# Mutating a minibinder against translation initiation factor IF-3

The target, translation initiation factor IF-3 from the Parcubacteria group: MPKKKKTKHQPISIKGFKANNDIRALELRVLDEAGENLGVLSLEDAKKKAKEVGLDLVLITESAIPPIAKIVSFDKFRYQKEKELKKQQQQKAPESKRVQISPREGEHDLAFKLKRLEEFLQAGSKVEVQMTLRGREKGMKDYAKEKLREFLSKIETPFKQTREIKPGGRGLTTLIEPKQ

The starting design, a 93-residue minibinder: SDLAADLARAIAAVERVLRALRRGEPPDRSQKAFAEEIYRFMREHPGYRARIIRILRDAYDNHLAGNIKDGNIARSVLIGYYSEIIRRLRALR

Folding the sequences together gives this model.
Amino acid sequence: MPKKKKTKHQPISIKGFKANNDIRALELRVLDEAGENLGVLSLEDAKKKAKEVGLDLVLITESAIPPIAKIVSFDKFRYQKEKELKKQQQQKAPESKRVQISPREGEHDLAFKLKRLEEFLQAGSKVEVQMTLRGREKGMKDYAKEKLREFLSKIETPFKQTREIKPGGRGLTTLIEPKQ
Amino acid sequence: SDLAADLARAIAAVERVLRALRRGEPPDRSQKAFAEEIYRFMREHPGYRARIIRILRDAYDNHLAGNIKDGNIARSVLIGYYSEIIRRLRALR
Repeated sequence: MPKKKKTKHQPISIKGFKANNDIRALELRVLDEAGENLGVLSLEDAKKKAKEVGLDLVLITESAIPPIAKIVSFDKFRYQKEKELKKQQQQKAPESKRVQISPREGEHDLAFKLKRLEEFLQAGSKVEVQMTLRGREKGMKDYAKEKLREFLSKIETPFKQTREIKPGGRGLTTLIEPKQ
Repeated sequence: SDLAADLARAIAAVERVLRALRRGEPPDRSQKAFAEEIYRFMREHPGYRARIIRILRDAYDNHLAGNIKDGNIARSVLIGYYSEIIRRLRALR
């Protein structure tokens, strides 16, 4: 057993990441340290495999069936996550996403775009929301502004509007970002 | 038959997951219910286990691999993932 044996049980919840004995699932899709898909393992076999290489089993998500776990050093995983958070706080990276709507768009298309916008905000992205105006719609700026406000009012994820609604090249634009 | 009924229950369970996702509702309860049904199905019908595991692996490989960010999966990605699963389960009928 010539491997690092100091796999420390640490029931520490960082953003809800569970490790080792804190994992409740019966079976898991297991990724190795390199990210290779090892297939579906029982919880016991997954923990055993992590122990054999001197690493931890970290639950990545419960949104898949079975849930997905990765074999990785929990301390290293936590350190990397903390380091990434510091970089994000120091670099307001120009990673805004764009969601484009129009004033006459159907409710089904608007609902789809709202879902996409929610996903961007939940991922921590700034979102540029653009109301595109074409042809005679350009004379309907007050209506278009109200429709854009109505769209923004449907957002359930907490957000901050960091740029007021202004004319842009193709219509009206605003910038929002997730609240802390 | 027991097989047909058990498969229908698993299909109905993933329909509820998709319904929750499409409504923008939390899918947690329906995901757990589907997990329980599909594992029961495999336990009751061991000859289908390999096919079910392949379906789940293919859906992961096609939809989730590379699309998990800080433990989060976009709702549209989850809809694609579960849509492949339900299509493949229906083909077993």

The site centers on a target loop running from E62 to P66 and on strand residues including E27, R29, L31, I60, T61 and I68. The target also contributes N37 from another loop, and F77, K81 and E84 from a helix. The binder faces this surface with helices 2, 3 and 4 and the loop joining the latter two.

All structures and changes in binding described here come from computation, not experiment. Each round makes one mutation in the reference, meaning the best design so far, and compares the two.

Round 1. Mutating Y to R at position 60, in helix 3, has a strongly negative predicted effect. The tyrosine lies against target R29, N37 and I68, whereas the arginine variant cannot be placed reliably. Losing the ring's packing is a likely cause, perhaps compounded by a positive charge near target R29.

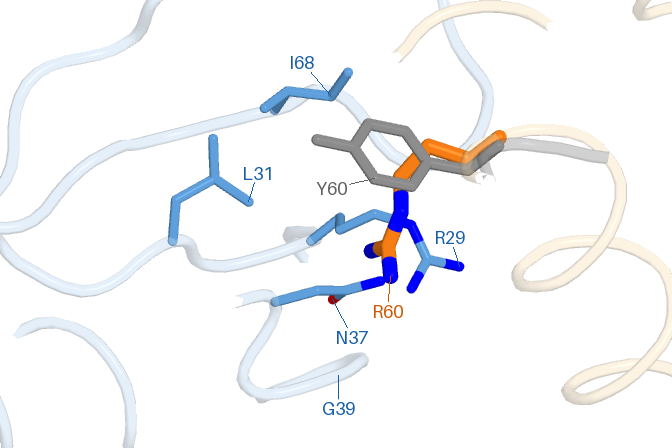
Y to R at position 60, overlaid on the reference pose, with the old side chain gray, the new one orange, and target R29, L31, N37 and I68 blue. Only one of the repeated predictions is pictured each time, with dashes for its possible hydrogen bonds; some don't hold up in repeat predictions, and the text doesn't count them.

Round 2. With Y to F at position 60, predicted binding is about the same. Phenylalanine keeps the tyrosine's packing partners, suggesting that the ring matters more than the hydroxyl. The pose shifts, trading some contacts for others: binder I73 now touches target T61, for instance, while binder G71 loses its backbone hydrogen bond to that residue. The reference keeps tyrosine.

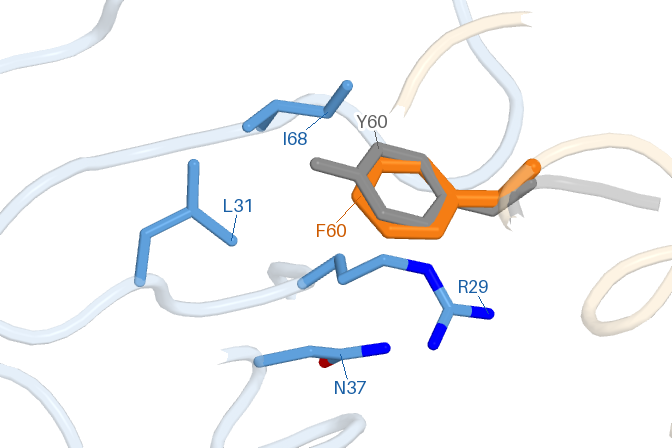
Y to F at position 60, with target R29, L31, N37 and I68.

Round 3. Changing D to F at position 61, in helix 3, has a neutral predicted effect. Aspartate hydrogen-bonds to target N37, and phenylalanine rests against it instead. One contact may compensate for the other, or neither may contribute much.

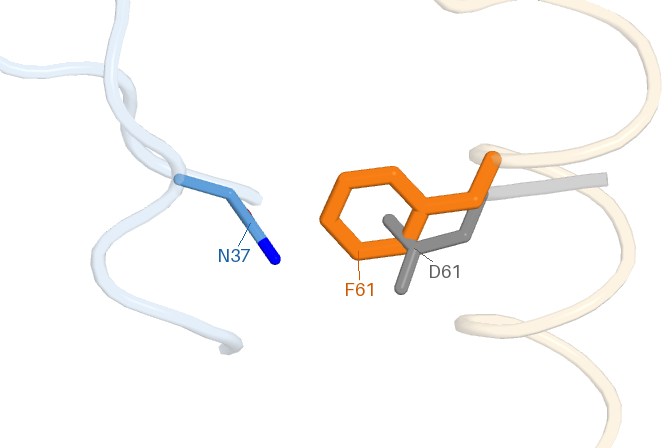
D to F at position 61, beside target N37.

Round 4. The variant with Y to H at position 39, in helix 2, is expected to be a weaker binder. Tyrosine both packs against target E27 and hydrogen-bonds to it. Histidine yields no dependable pose, possibly because it is too short to do the same.

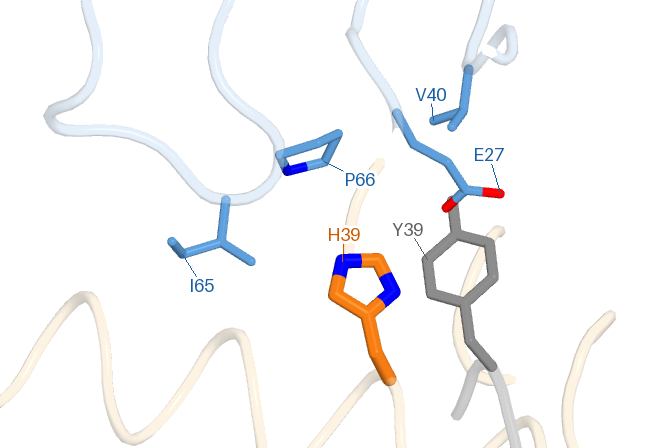
Y to H at position 39, with target E27, V40, I65 and P66.

Round 5. Predicted binding is weaker after R to E at position 49, in helix 3. Arginine forms a salt bridge with target E27, and reversing the charge would bring two carboxylates together. Repulsion is plausible, although the variant's placement is too uncertain to show it.

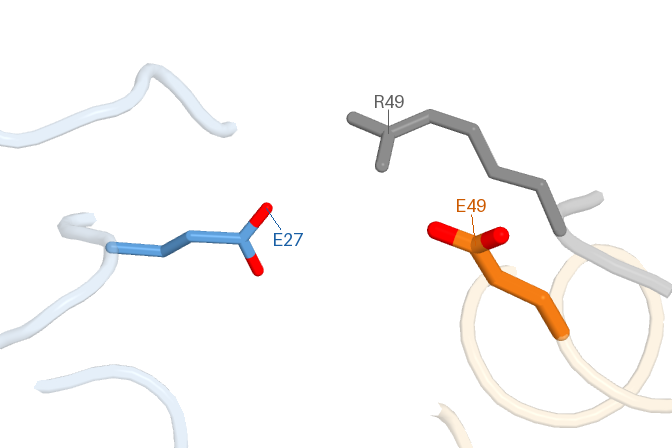
R to E at position 49, with target E27.

Round 6. A to F at position 35, in helix 2, gives a design predicted to bind far more weakly. Alanine's methyl group sits against target I65, and no convincing pose emerges with phenylalanine. The surfaces probably meet too closely here to admit a ring.

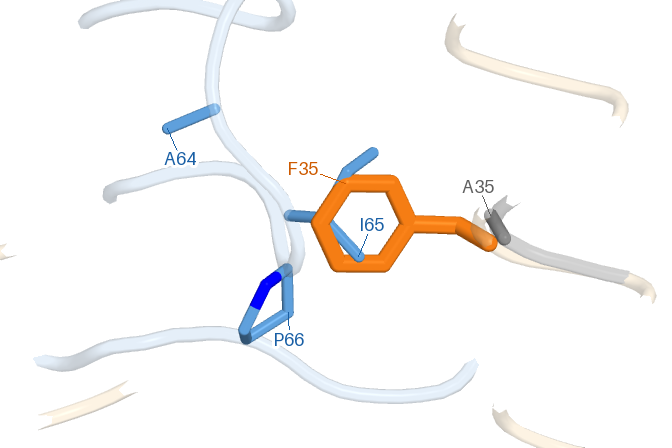
A to F at position 35, overlaid on the reference pose, with target A64, I65 and P66.

Round 7. R to A at position 49 leaves predicted binding essentially unchanged. The salt bridge to target E27 disappears, as do binder Y39's contacts with that residue, but binder R57 also ceases to crowd the like charge of target R29. The bridge thus seems dispensable, pointing to the added negative charge as the trouble in round 5. The starting design remains the reference.

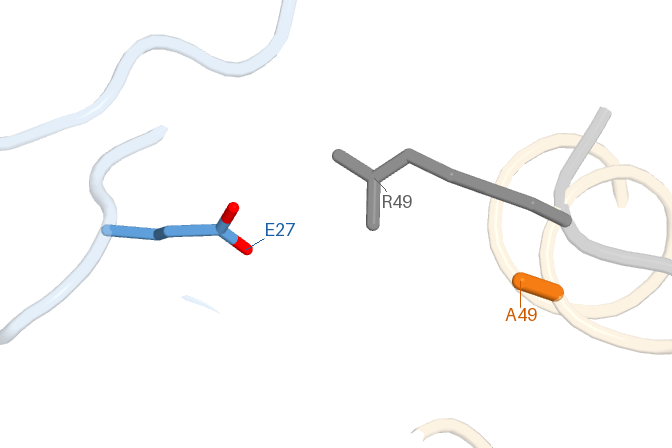
R to A at position 49, with target E27.

Round 8. For Y to M at position 81, in helix 4, the predicted effect is large and negative. Tyrosine packs against target A64 and hydrogen-bonds to the backbone of target I65. The methionine variant has no trustworthy pose, perhaps because its flexible side chain offers neither a flat ring nor a hydrogen-bond donor.

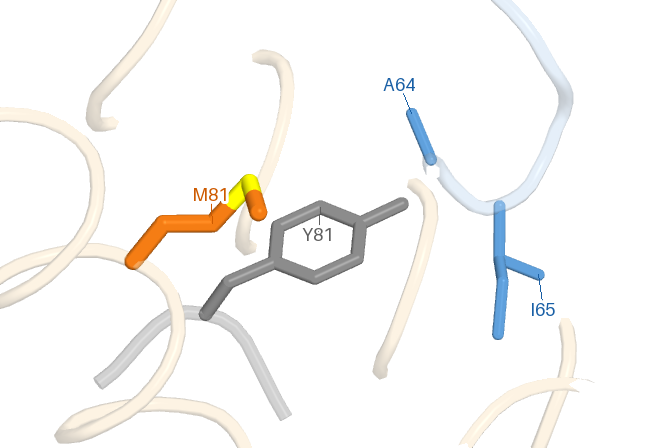
Y to M at position 81, with target A64 and I65.

Round 9. With I to V at position 68, in the loop between helices 3 and 4, the design is predicted to bind more tightly. Isoleucine only grazes target I60, T61 and I68, and valine just as lightly brushes target L31, I60 and I68. Nearby, binder D70 gains a backbone hydrogen bond to target K81, while binder G71 loses its own to target T61. The smaller side chain may let the loop settle better, though the contacts give no clear explanation. This variant becomes the reference.

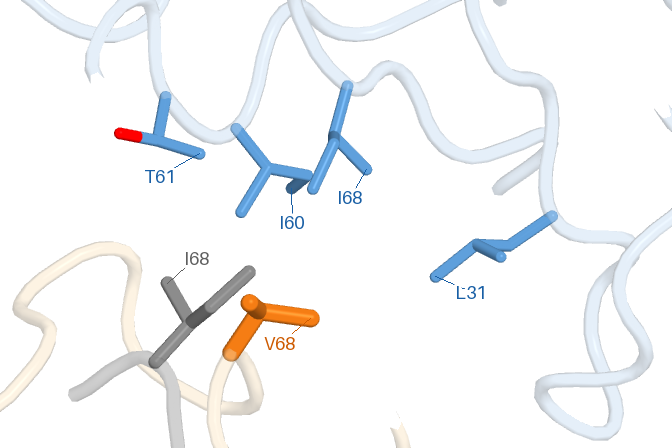
I to V at position 68, with target L31, I60, T61 and I68.

Round 10. S to P at position 30, in helix 2, makes no appreciable difference to predicted binding. Neither residue keeps a steady contact with the target. Proline often disrupts helices but appears tolerated here; the reference retains serine.

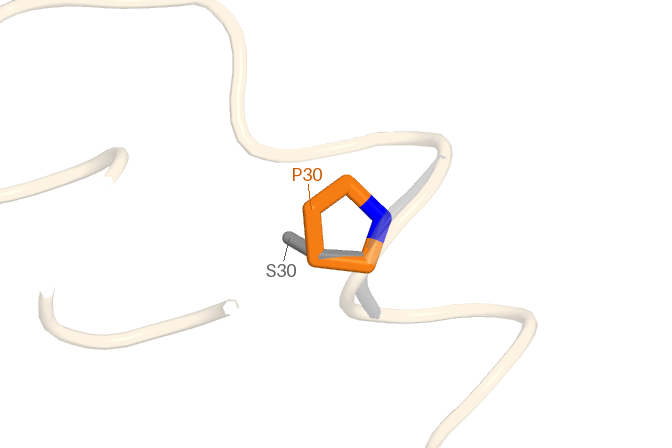
S to P at position 30, with the earlier binder overlaid on the new pose and no target residue near enough to draw.

Round 11. The predicted effect of I to R at position 53, in helix 3, is positive. Isoleucine makes no lasting target contact, whereas arginine forms a salt bridge with target E27, replacing the one from binder R49. Position 53 may offer a better approach to that carboxylate, and an accompanying salt bridge from binder D70 to target K81 may also help. R53 joins V68 in the reference.

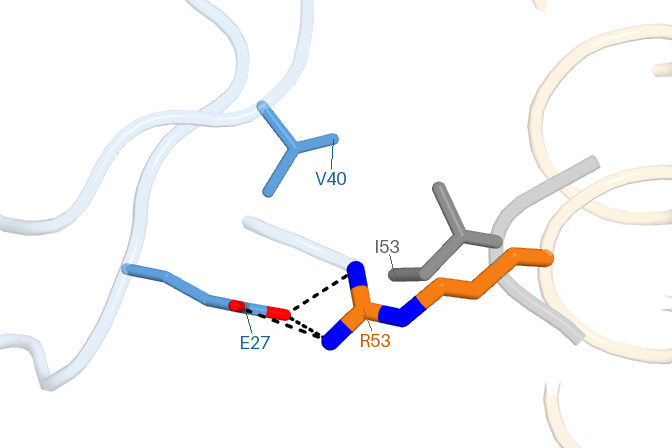
I to R at position 53, with target E27 and V40.

Round 12. After Y to E at position 60, predicted binding is much weaker. Glutamate forms a salt bridge with target R29 and still packs against it, but gives up target N37 and I68. Binder Q31 also loses its hydrogen bond to target S63. Together with rounds 1 and 2, this suggests that neither charge can substitute for an aromatic ring.

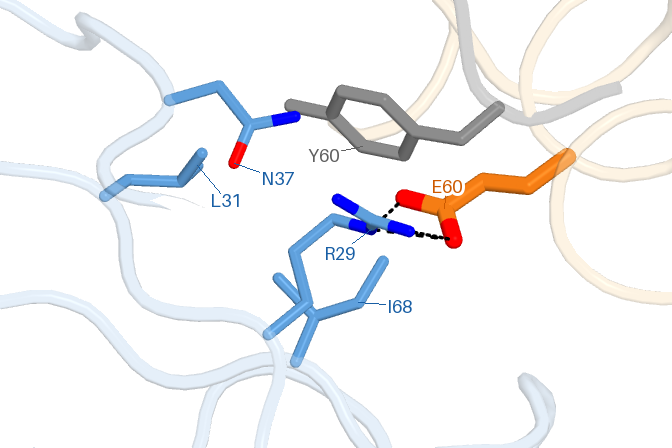
Y to E at position 60, with target R29, L31, N37 and I68.

Round 13. D to N at position 70, in the binder's loop, is predicted to bind about as well as the reference. Aspartate bridges to target K81 but sits near the negative charge of target E84. Asparagine gives up the salt bridge and hydrogen-bonds to E84 instead, retaining the other contacts with K81. The changes appear to cancel, and aspartate stays.

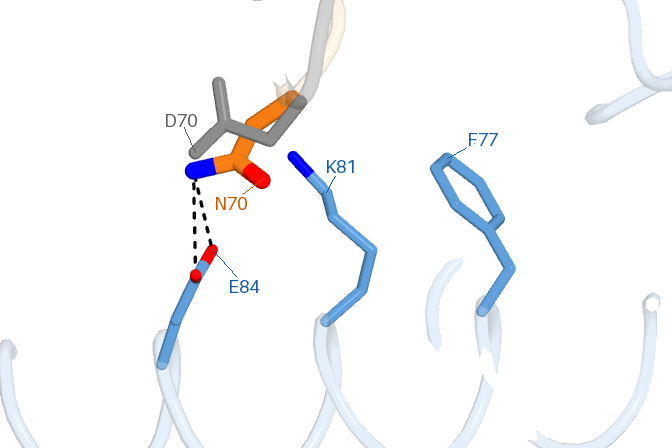
D to N at position 70, with target F77, K81 and E84.

Round 14. K to Q at position 69, in the same loop, has a neutral predicted effect. Neither side chain engages the target consistently, which probably explains why removing the charge matters so little. The mutation is not kept.

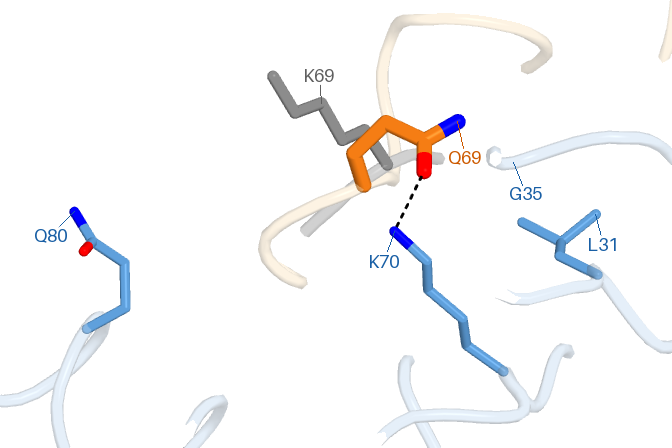
K to Q at position 69, with target L31, G35, K70 and Q80.

Round 15. Mutating L to Y at position 56, in helix 3, is expected to give a weaker binder. Leucine only skims target R29 and I65. Tyrosine packs against I65, as binder Y39 now does too, so the contacts do not explain the loss. The larger ring may strain the fit.

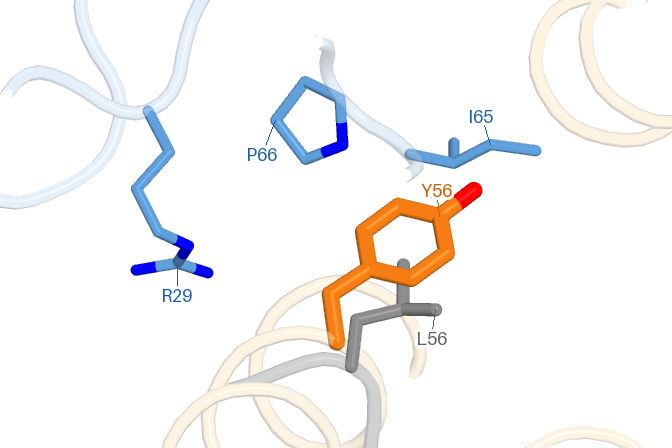
L to Y at position 56, with target R29, I65 and P66.

Round 16. V to W at position 68 makes predicted binding far weaker. In the current reference, valine nestles against target I68, while tryptophan lies on target L31 and I60 instead. Since valine also outranks isoleucine, this hydrophobic patch seems best served by a compact side chain.

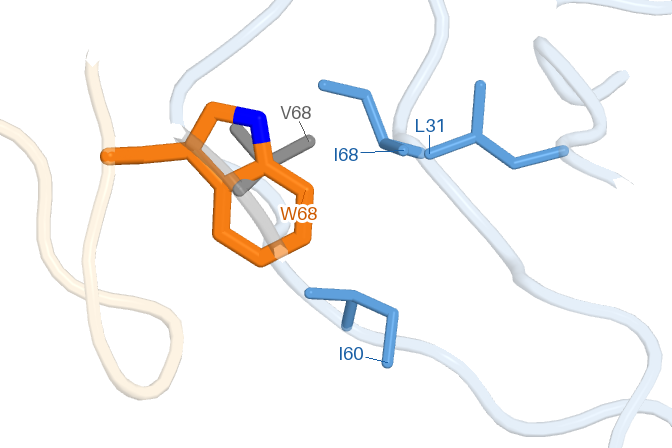
V to W at position 68, with target L31, I60 and I68.

Round 17. The design carrying Q to I at position 31, in helix 2, is expected to be a stronger binder. Glutamine packs against target S63 and hydrogen-bonds to its backbone; isoleucine keeps only the packing. That bond may have been worth little, since a flexible polar side chain must shed water and lose freedom to form it. I31 enters the reference.

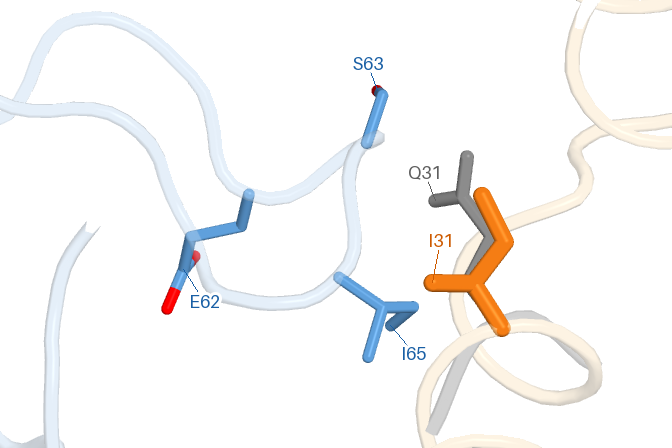
Q to I at position 31, with target E62, S63 and I65.

Round 18. With Y to Q at position 81, the predicted effect is negative. Glutamine scarcely reaches target S63 and A64, losing the tyrosine's packing and its hydrogen bond to the backbone of target I65. As with methionine, a flexible chain seems a poor replacement for a ring that holds a hydroxyl in place. Tyrosine stays.

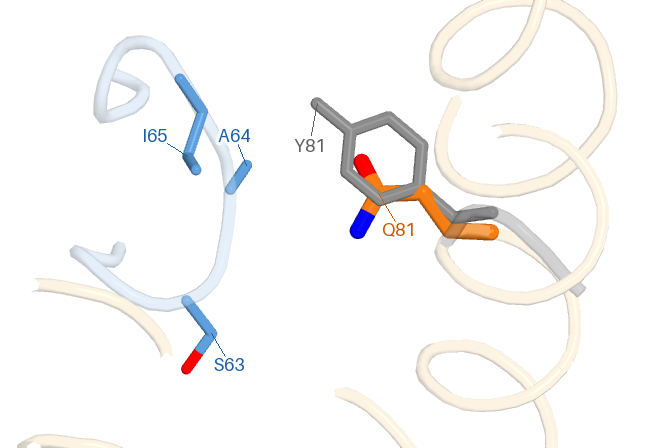
Y to Q at position 81, with target S63, A64 and I65.

The best design combines Q to I at position 31, I to R at position 53 and I to V at position 68. It is predicted to bind much more tightly than the starting design, and its interface is modelled with confidence.

Its sequence: SDLAADLARAIAAVERVLRALRRGEPPDRSIKAFAEEIYRFMREHPGYRARIRRILRDAYDNHLAGNVKDGNIARSVLIGYYSEIIRRLRALR

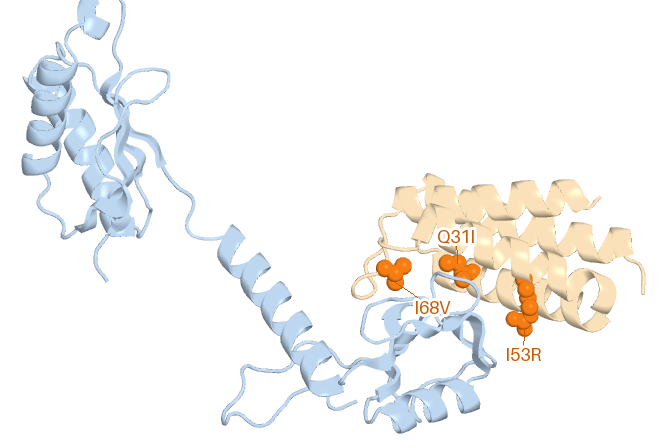
The final complex, with the target pale blue, the binder pale orange, and the mutated side chains I31, R53 and V68 as orange spheres.

Against this target, the predictions favor an aromatic ring at binder position 60, covering target R29, N37 and I68, and a tyrosine at position 81, meeting target A64 and the backbone of I65. Around that same target loop, binder I31, L78 and Y82 contact S63, while binder F34 and L56 contact I65. Target E27 is best met by tyrosine at position 39 and arginine at position 53. In the binder's loop, the predictions prefer a compact valine at position 68 and accept either aspartate or asparagine at position 70.

They disfavor charged residues at position 60, glutamate at 49, histidine at 39, flexible replacements at 81, and bulky rings at 35, 56 or 68. An added contact does not by itself improve predicted binding: the side chain's size and shape must also suit its place.